# Designing a Minibinder Against the Phage Protein Gp77

The target is Gp77, a phage protein from *Bifidobacterium magnum*; the sequence used may be a single domain of it.

Target sequence: MSTRDIIAERDNGCCVRCGKYCIGQTASIHHRKRRSQANKRERDQPQNLVLLCGTGTTGCHGWAHANVADAQTMGYLLHSWEDPAARPVYTKDGWKQPLEDGTYKTIN

Starting binder sequence: QSKPVATLNITLDKSFTFSKLAELSRKIVKNKEISSKTKARVLNKLYSEMVKSEGDTINIILDFDSQKEKEVVRRIIEKIKSQ

In silico complex, binder last:
Amino acid sequence: MSTRDIIAERDNGCCVRCGKYCIGQTASIHHRKRRSQANKRERDQPQNLVLLCGTGTTGCHGWAHANVADAQTMGYLLHSWEDPAARPVYTKDGWKQPLEDGTYKTIN
Amino acid sequence: QSKPVATLNITLDKSFTFSKLAELSRKIVKNKEISSKTKARVLNKLYSEMVKSEGDTINIILDFDSQKEKEVVRRIIEKIKSQ
């Protein structure tokens, strides 16, 4: 099962932030920690990836690029020193920690 | 490796939510009196401990290379805890 397939299944084909159904639509598998800053182990782990609607300038993917401070607070963008495996993201359903097995842990 | 100059022991209960931790993170990141090394050390420890916690309270030990940075971080944490 490819990384893309794991993320699509985990996220039910929906944007993690807004819930928009993305199958057959413009969407991105977004790296929370940049590929240039992530080590080999974490770069393409499910913990570092979220499905977002849109492109670099549209939808929730565009929102993350246009609102870096808020995206960092909500876990859609990570600082180079952060660990995707220990940093939750604020989803449409509240705080969730993506896990190595391709699921979420709900966080209060 | 080098030993820390100072430590801060904190106790967090269920009232210290992840939303409070996110606010704390924003304040620490923006603070110019805290080095990048200290920001990373403190925030990684806090997130790691809170993500894995399953109890009603957690005790966290934060290490610092500066008494001044310890005091800055302590004040920010106490302010968020009191909200």
């Amino acid at each position: 099962m490819s990384t893309r397939d794991i993320i699509a299944e985990r996220d039910n084909g929906c944007c993690v932030r807004c819930g928009k159904y993305c199958i057959g639509q413009t969407a991105s598998i977004h790296h929370r920690k940049r590929r240039s800053q992530a080590n080999k182990r974490e770069r393409d782990q499910p913990q570092n990836l979220v499905l977002l609607c849109g492109t670099g300038t549209t939808g929730c993917h565009g929102w993350a690029h246009a609102n870096v401070a808020d995206a960092q607070t909500m876990g859609y963008l990570l600082h180079s020193w952060e660990d995707p495996a220990a940093r939750p993201v604020y989803t449409k359903d509240g705080w969730k920690q993506p896990l190595e097995d391709g699921t979420y842990k709900t966080i209060n | 490796q080098s030993k820390p100059v100072a430590t801060l022991n904190i106790t967090l209960d269920k009232s210290f939510t992840f939303s409070k931790l996110a606010e704390l993170s924003r304040k620490i990141v923006k603070n110019k009196e805290i080095s990048s090394k200290t920001k990373a050390r403190v925030l990684n420890k806090l997130y790691s401990e809170m993500v894995k916690s399953e109890g009603d309270t957690i005790n966290i030990i934060l290490d610092f290379d500066s008494q001044k940075e310890k005091e800055v971080v302590r004040r920010i944490i106490e302010k968020i805890k009191s909200q």

Every structure and every outcome described here was computed; no binding was measured in a laboratory.

## Helix 2 at positions 36 and 52

The first candidate carried Ser36Lys + Lys52Ala, two substitutions in the binder's second helix. It was predicted to bind much more tightly than the starting design, and it became the incumbent. Ser36 had made no lasting contact with the target, whereas Lys36 lay against the target's Trp81. At position 52, both the old lysine and the new alanine only grazed the target's Lys105. The binder's Asn44 lost its packing against Trp81 in the exchange. A likely reason for the gain is that lysine's longer side chain could reach the tryptophan where serine's could not. The two substitutions arrived together, however, so the credit cannot be divided between them.

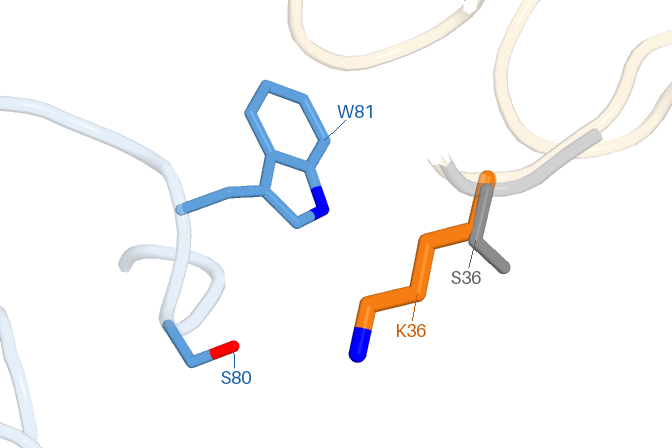
Close-up of Ser36Lys with the target's Ser80 and Trp81; the old side chain is gray, the new one orange and the target's residues blue. Only one of the repeated predictions is pictured each time, with dashes for its possible hydrogen bonds; the description keeps to bonds found in a majority of the models.

## Polar residues of helix 1

The next candidate carried Arg26Asn, in the binder's first helix. It was predicted to bind more weakly, so the incumbent stood. Arg26 had done three things at once: it rested against the target's Ala69, formed a salt bridge with Asp70 and hydrogen-bonded to Thr73. Asn26 kept no steady contact with any of them. Asparagine is shorter and uncharged, so the loss of the charge pairing with Asp70 probably explains at least part of the drop.

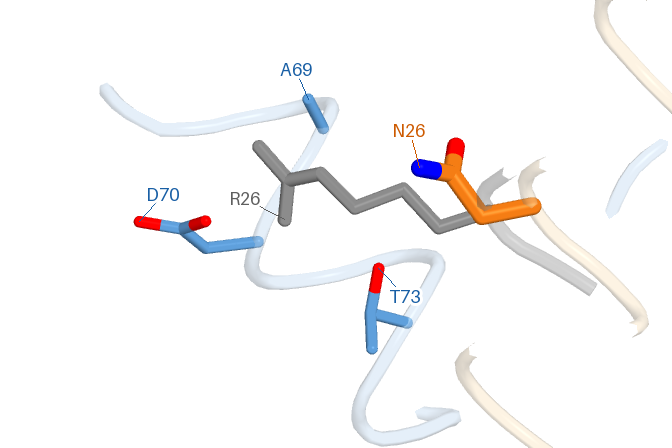
Close-up of Arg26Asn with the target's Ala69, Asp70 and Thr73.

Ser19Ala came next, nearer the start of the same helix. This candidate scored far below the incumbent, which was retained. Ser19 had hydrogen-bonded to the target's Trp95. With Ala19, the modelled complex gave no placement reliable enough to read contacts from. Alanine has no hydroxyl group, and losing the hydrogen bond that depended on it is the simplest explanation, though one lost bond may not account for so large a fall.

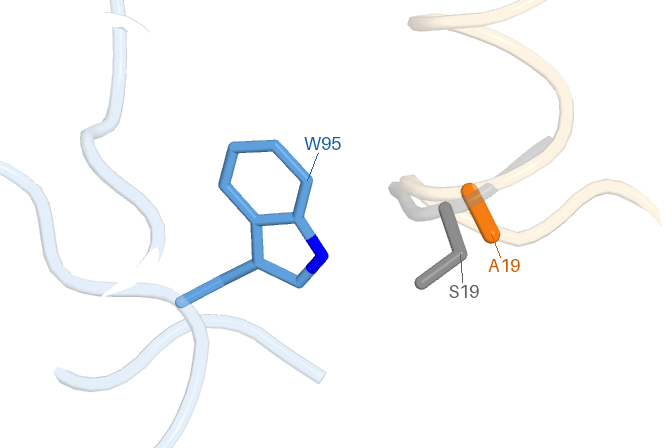
Close-up of Ser19Ala with the target's Trp95.

## Both helices around Trp81

Another candidate combined Val29Ser in helix 1 with Leu43Ile in helix 2. The pair was predicted to impair binding severely, and the incumbent did not change. Val29 had sat against the target's His79 and Trp81, while Ser29 made only marginal contact with both. Ile43 still rested on Trp81, as Leu43 had. Elsewhere, the binder's Arg26 lost its contact with Ala69. Serine is smaller and more polar than valine, which may have weakened the contact with the aromatic residues, but this pair alone cannot show how much each substitution contributed.

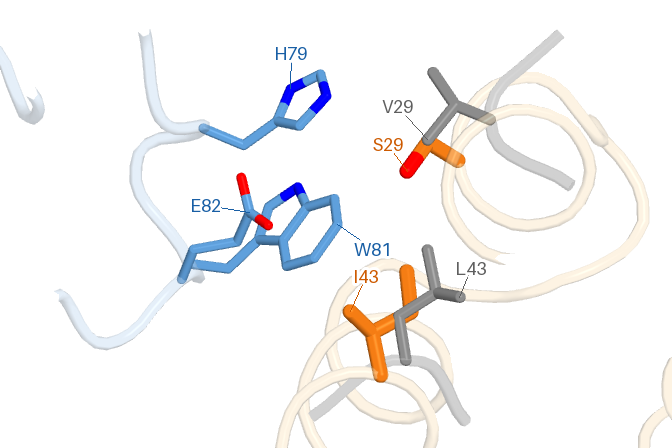
Close-up of Val29Ser and Leu43Ile with the target's His79, Trp81 and Glu82.

Ala40Tyr + Leu43Trp put two large aromatic side chains on helix 2. The candidate was expected to have greatly reduced affinity, and the incumbent stayed in place. Ala40 and Leu43 had both lain against the target's Trp81. The model of the altered binder settled on no dependable pose, so the new contacts cannot be described. The added bulk may simply have been too much for the space beside Trp81, although the pair does not reveal whether one residue or both caused the trouble.

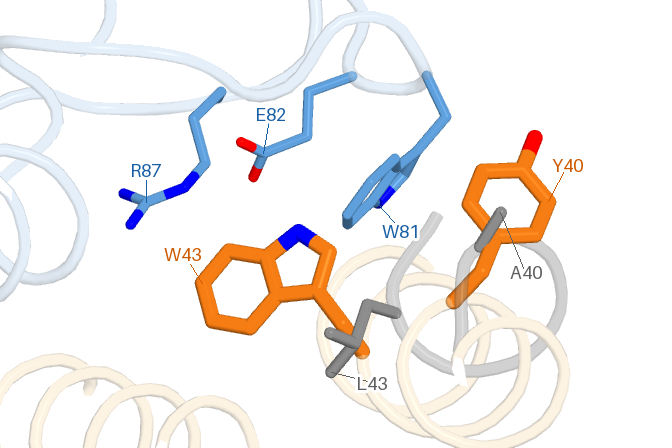
Close-up of Leu43Trp and Ala40Tyr with the target's Trp81, Glu82 and Arg87.

The following candidate joined Phe18Arg and Val29Thr, both in helix 1. It was predicted to bind far more weakly than the incumbent, which was kept. Phe18 had filled a largely hydrophobic patch made by the target's Pro88, Trp95 and Ile107, and Val29 had covered His79 and Trp81. Once both were replaced, no trustworthy arrangement of the complex emerged. A charged arginine is poorly suited to replace phenylalanine on such a greasy surface, a plausible cause, but the share owed to Thr29 remains unknown.

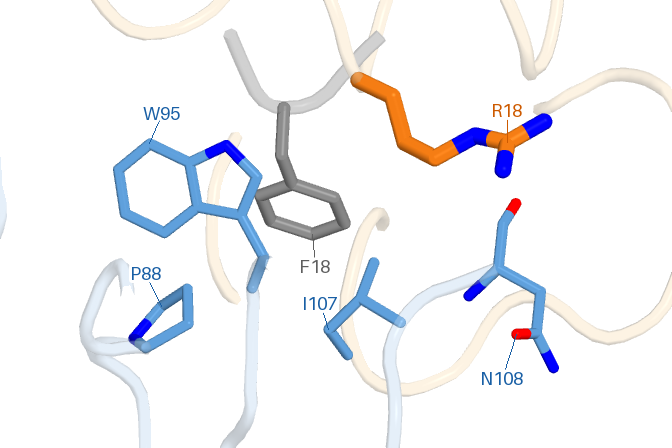
Close-up of Phe18Arg with the target's Pro88, Trp95, Ile107 and Asn108.

## Between Pro88 and Trp81

Tyr47Phe removed a single hydroxyl group from helix 2. The candidate scored above the incumbent and replaced it. The contacts listed before and after were the same: in the incumbent Tyr47 lay against the target's Arg87 and Pro88, and Phe47 did likewise. Tyr47 had hydrogen-bonded to Arg87 in the starting design, but that bond was already absent from the incumbent. The gain may therefore reflect the removal of a polar group that had no partner, while the aromatic ring was preserved.

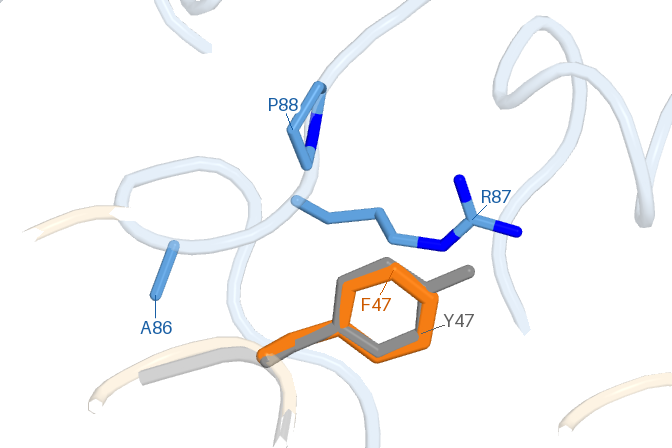
Close-up of Tyr47Phe with the target's Ala86, Arg87 and Pro88.

Val29Ser returned, this time on its own. It was predicted to diminish binding greatly, and the incumbent carried on. Ser29 still touched the target's His79 but gave up Trp81, and the binder's Val51, over in helix 2, lost its contact with Ala86. Here the effect belongs to one substitution, so the result indicates that valine itself matters. Its larger hydrophobic side chain probably suits Trp81 better than serine's small polar one.

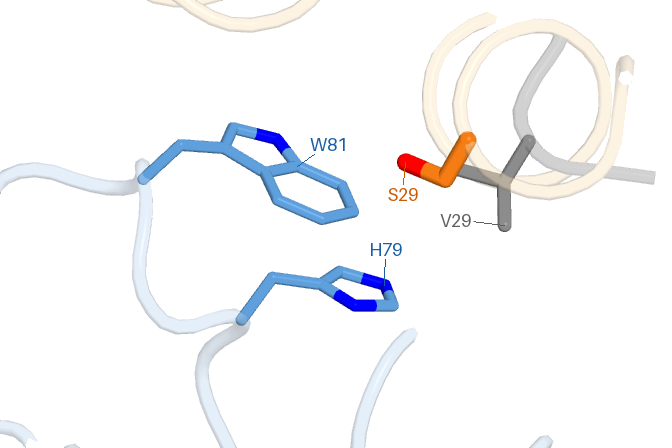
Close-up of Val29Ser with the target's His79 and Trp81.

The next candidate carried Leu43Glu, a negative charge in helix 2. Its affinity was expected to be much reduced, leaving the incumbent in place. Leu43 had rested against the target's Trp81. Glu43 exchanged that for a hydrogen bond to the same tryptophan, but it also brought its charge close to the target's Glu82. The binder's Val51 lost contact with Gln97 as well. Repulsion between the two negative charges is a likely contributor, and the new hydrogen bond evidently did not make up for the losses.

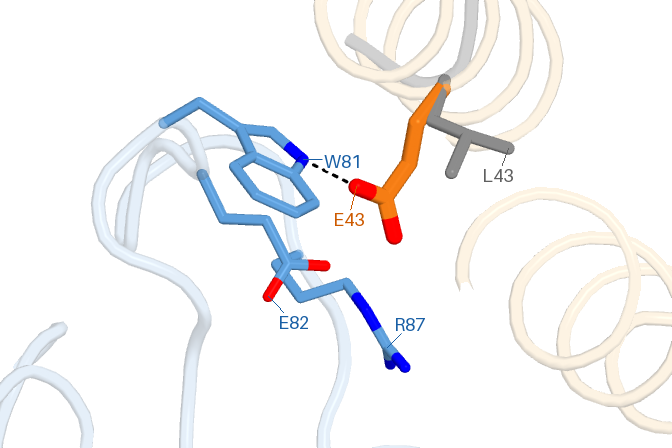
Close-up of Leu43Glu with the target's Trp81, Glu82 and Arg87.

## From helix 2 into the loop

Val51Ile lengthened a hydrophobic side chain near the end of helix 2. The candidate was predicted to bind more weakly, so the incumbent remained. Val51 had lain against the target's Ala86, Pro88 and Gln97, while its backbone hydrogen-bonded to Lys105. Ile51 preserved the backbone bond and the contacts with Ala86 and Pro88, but not the one with Gln97. Isoleucine is only slightly larger than valine, which suggests a close fit with little room to spare.

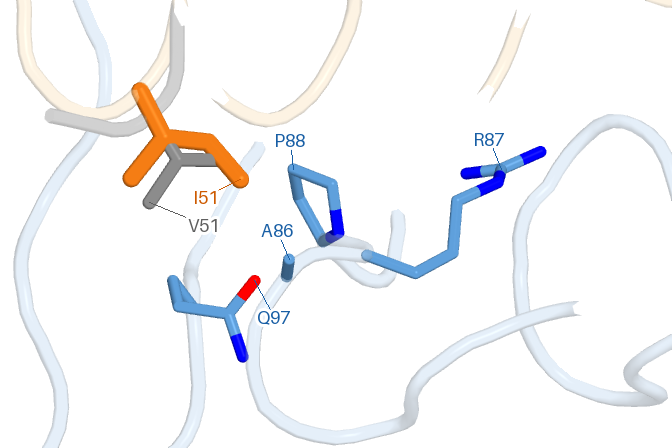
Close-up of Val51Ile with the target's Ala86, Arg87, Pro88 and Gln97.

Glu54Lys reversed a charge in the loop after helix 2. It was predicted to impair binding, and the incumbent was not displaced. Glu54 had only a marginal contact with the target's Lys105, and Lys54 had no steady contact at all. Since lysine would face another lysine here, repulsion between like charges is a reasonable explanation.

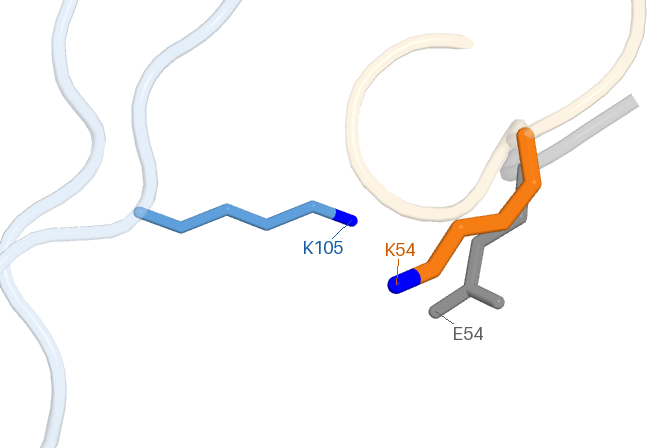
Close-up of Glu54Lys with the target's Lys105.

Ser25Ala + Val51Thr paired a change in helix 1 with one in helix 2. The combination scored far below the incumbent, which held its place. Ser25 had merely grazed the target's Arg87, and Ala25 lost even that. Thr51 kept contact with Gln97 and the backbone hydrogen bond to Lys105, but let go of Ala86 and Pro88. Threonine is close to valine in size but more polar, which may suit those two hydrophobic neighbors less well. How much of the fall came from Ala25 cannot be told from this pair.

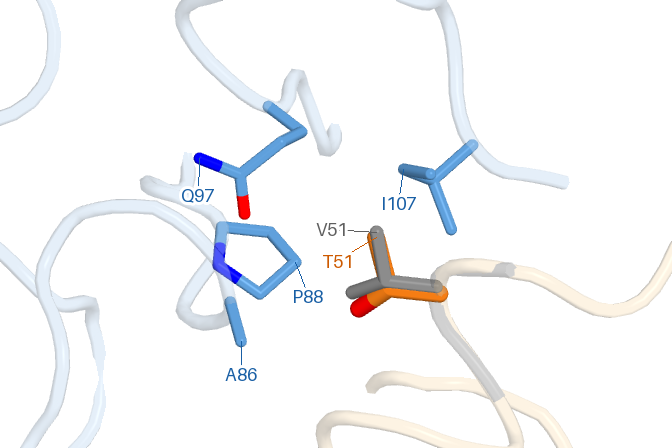
Close-up of Val51Thr with the target's Ala86, Pro88, Gln97 and Ile107.

## Along helix 2 from position 40 to 52

Ala40Gly took away one methyl group. The candidate was predicted to bind much more weakly, and the incumbent survived. Ala40 had rested against the target's Trp81, whereas Gly40 hardly met it. Glycine has no side chain beyond hydrogen, so the missing methyl probably left the tryptophan less well covered.

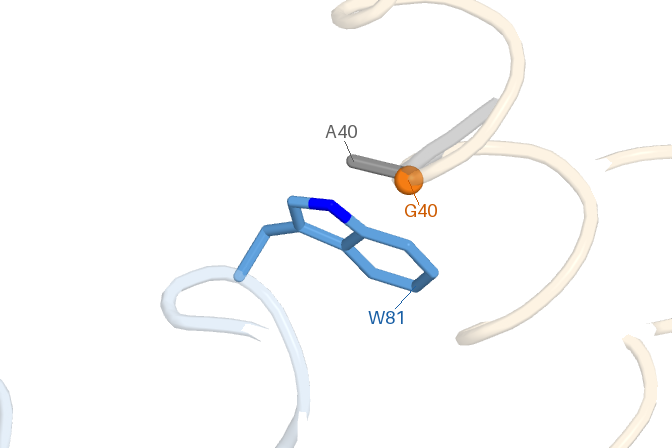
Close-up of Ala40Gly with the target's Trp81.

The next candidate carried Leu43His + Val51Ala. Binding was predicted to be strongly impaired, and the incumbent was kept once more. Leu43 had covered the target's Trp81; Val51 had touched Ala86, Pro88 and Gln97 and made its backbone hydrogen bond to Lys105. The altered complex had no pose firm enough to interpret. Together the substitutions reduced the hydrophobic surface offered to the target, which may be why the prediction fell, but they cannot be judged separately.

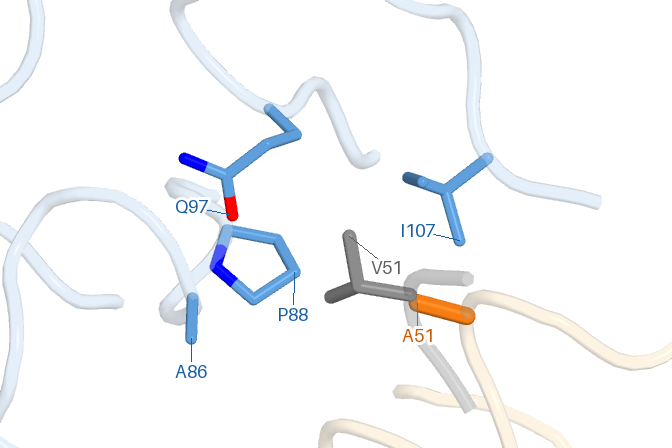
Close-up of Val51Ala with the target's Ala86, Pro88, Gln97 and Ile107.

Ala40Gly + Phe47Tyr combined the glycine already seen with a return to the original tyrosine. This candidate was expected to have far lower affinity than the incumbent, which went forward unchanged. Ala40 had lain against the target's Trp81, and Phe47 against Arg87 and Pro88, but the new model offered no reliable contacts to compare. Ala40Gly had been enough for a large predicted loss by itself, so this result says little about what Tyr47 added.

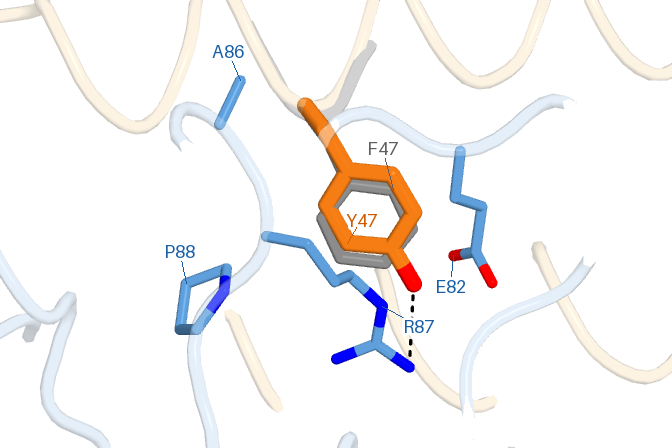
Close-up of Phe47Tyr with the target's Glu82, Ala86, Arg87 and Pro88.

Leu43Phe + Ala52Asp followed, again both in helix 2. The pair was predicted to bind far more weakly, so nothing was carried forward. Leu43 had rested on the target's Trp81, and Ala52 had just brushed Lys105. No pose could be relied on after the change. Phenylalanine is hydrophobic, like leucine, so a difference in size or shape may be to blame at position 43, but the new charge at position 52 could equally have played a part.

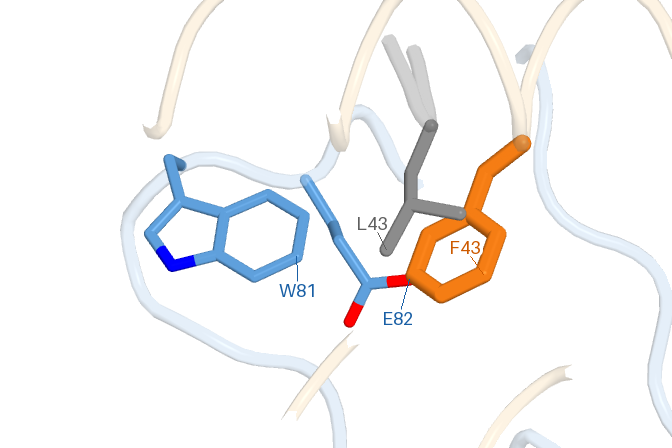
Close-up of Leu43Phe with the target's Trp81 and Glu82.

## Positions 48, 51 and 54

Glu54Leu placed a neutral side chain in the loop. The candidate scored level with the incumbent, which was therefore retained. Glu54's slight contact with the target's Lys105 disappeared, and Leu54 found no steady partner. Read beside Glu54Lys, this suggests that losing the negative charge mattered little at this stage, and that adding a positive one was the greater problem.

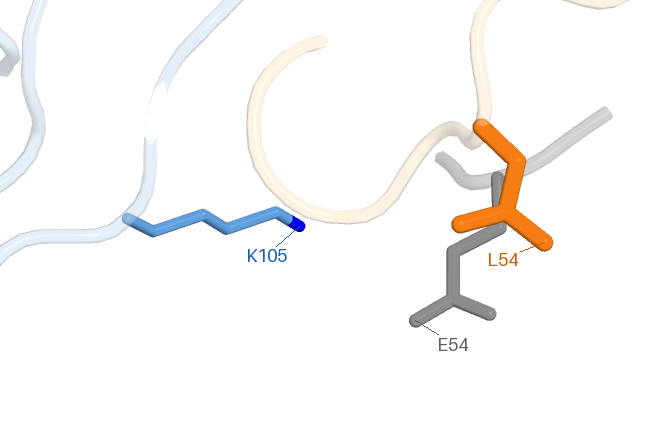
Close-up of Glu54Leu with the target's Lys105.

Ser48Arg introduced a long, positively charged side chain on helix 2. It was predicted to improve binding, and this candidate became the new incumbent. Ser48 had only skimmed the target's Ala86. Arg48 settled against Ala86 and also formed a salt bridge with Asp83. The attraction between opposite charges, which serine could not provide, is the likely source of the gain.

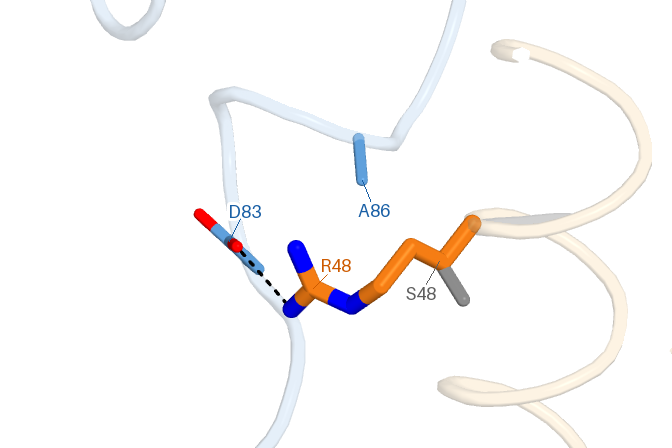
Close-up of Ser48Arg with the target's Asp83 and Ala86.

Val51Thr was then tested alone, on the background containing Arg48. It was predicted to bind more weakly, and the incumbent held. Val51 now touched the target's Pro88 and Gln97 and kept its backbone hydrogen bond to Lys105. Thr51 retained Gln97 and the backbone bond but lost Pro88. Threonine's added polarity is again a fair explanation, this time with no second substitution to confuse the reading.

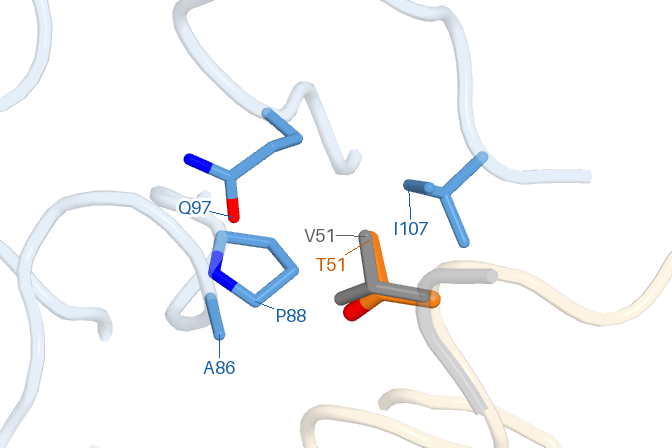
Close-up of Val51Thr with the target's Ala86, Pro88, Gln97 and Ile107.

The best design overall was thus the incumbent carrying Ser36Lys + Lys52Ala + Tyr47Phe + Ser48Arg. It was predicted to bind far more tightly than the starting design, with a confidently modelled interface.

Final binder sequence: QSKPVATLNITLDKSFTFSKLAELSRKIVKNKEISKKTKARVLNKLFREMVASEGDTINIILDFDSQKEKEVVRRIIEKIKSQ

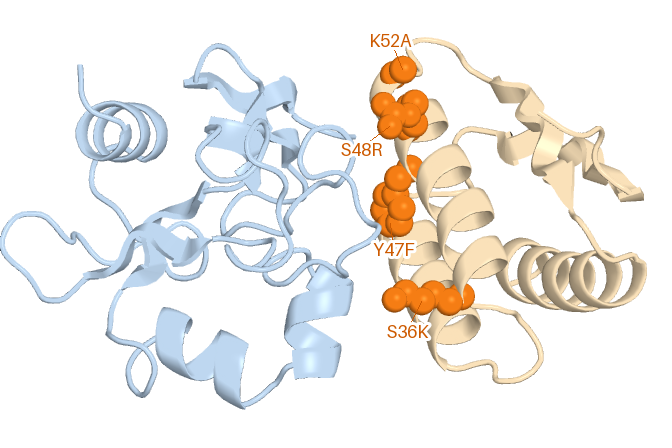
The whole final complex, with the target in pale blue, the binder in pale orange and the side chains that differ from the start shown as orange spheres.

## What this target wants from a binder

The predictions favor a well-fitted hydrophobic cover over the target's Trp81. Alanine at position 40 and valine at 29 are the best supported, since Ala40Gly and Val29Ser each caused a large predicted loss alone. At position 43, leucine outperformed glutamate in a direct test; the isoleucine, tryptophan, histidine and phenylalanine variants also fared badly, but always with a partner. Lys36 joins this cover, though its benefit was never separated from that of Lys52Ala.

Around Pro88, the predictions favor phenylalanine at 47 and valine at 51. Both the larger isoleucine and the more polar threonine were predicted to be worse at 51. Phe18, which also reaches Trp95 and Ile107, appears to belong to the same hydrophobic surface, but its only replacement came alongside another substitution.

Polar side chains are favored where they have a definite partner: Ser19 with Trp95, Arg26 with Asp70, and Arg48 with Asp83. Near Lys105, a positive charge at position 54 is best avoided. Glu54 forms a salt bridge with that lysine in the final model, yet leucine had matched it earlier, so its value remains uncertain. Ala22 against Trp95, and Asn44 hydrogen-bonded to the backbone of Trp81, also appear in the final interface, but neither was ever varied.

In short, the predictions favor snug hydrophobic contacts around Trp81 and Pro88, with opposite charges placed at Asp70 and Asp83. They disfavor a negative charge near Glu82, and lost side-chain contact at positions 29 and 40.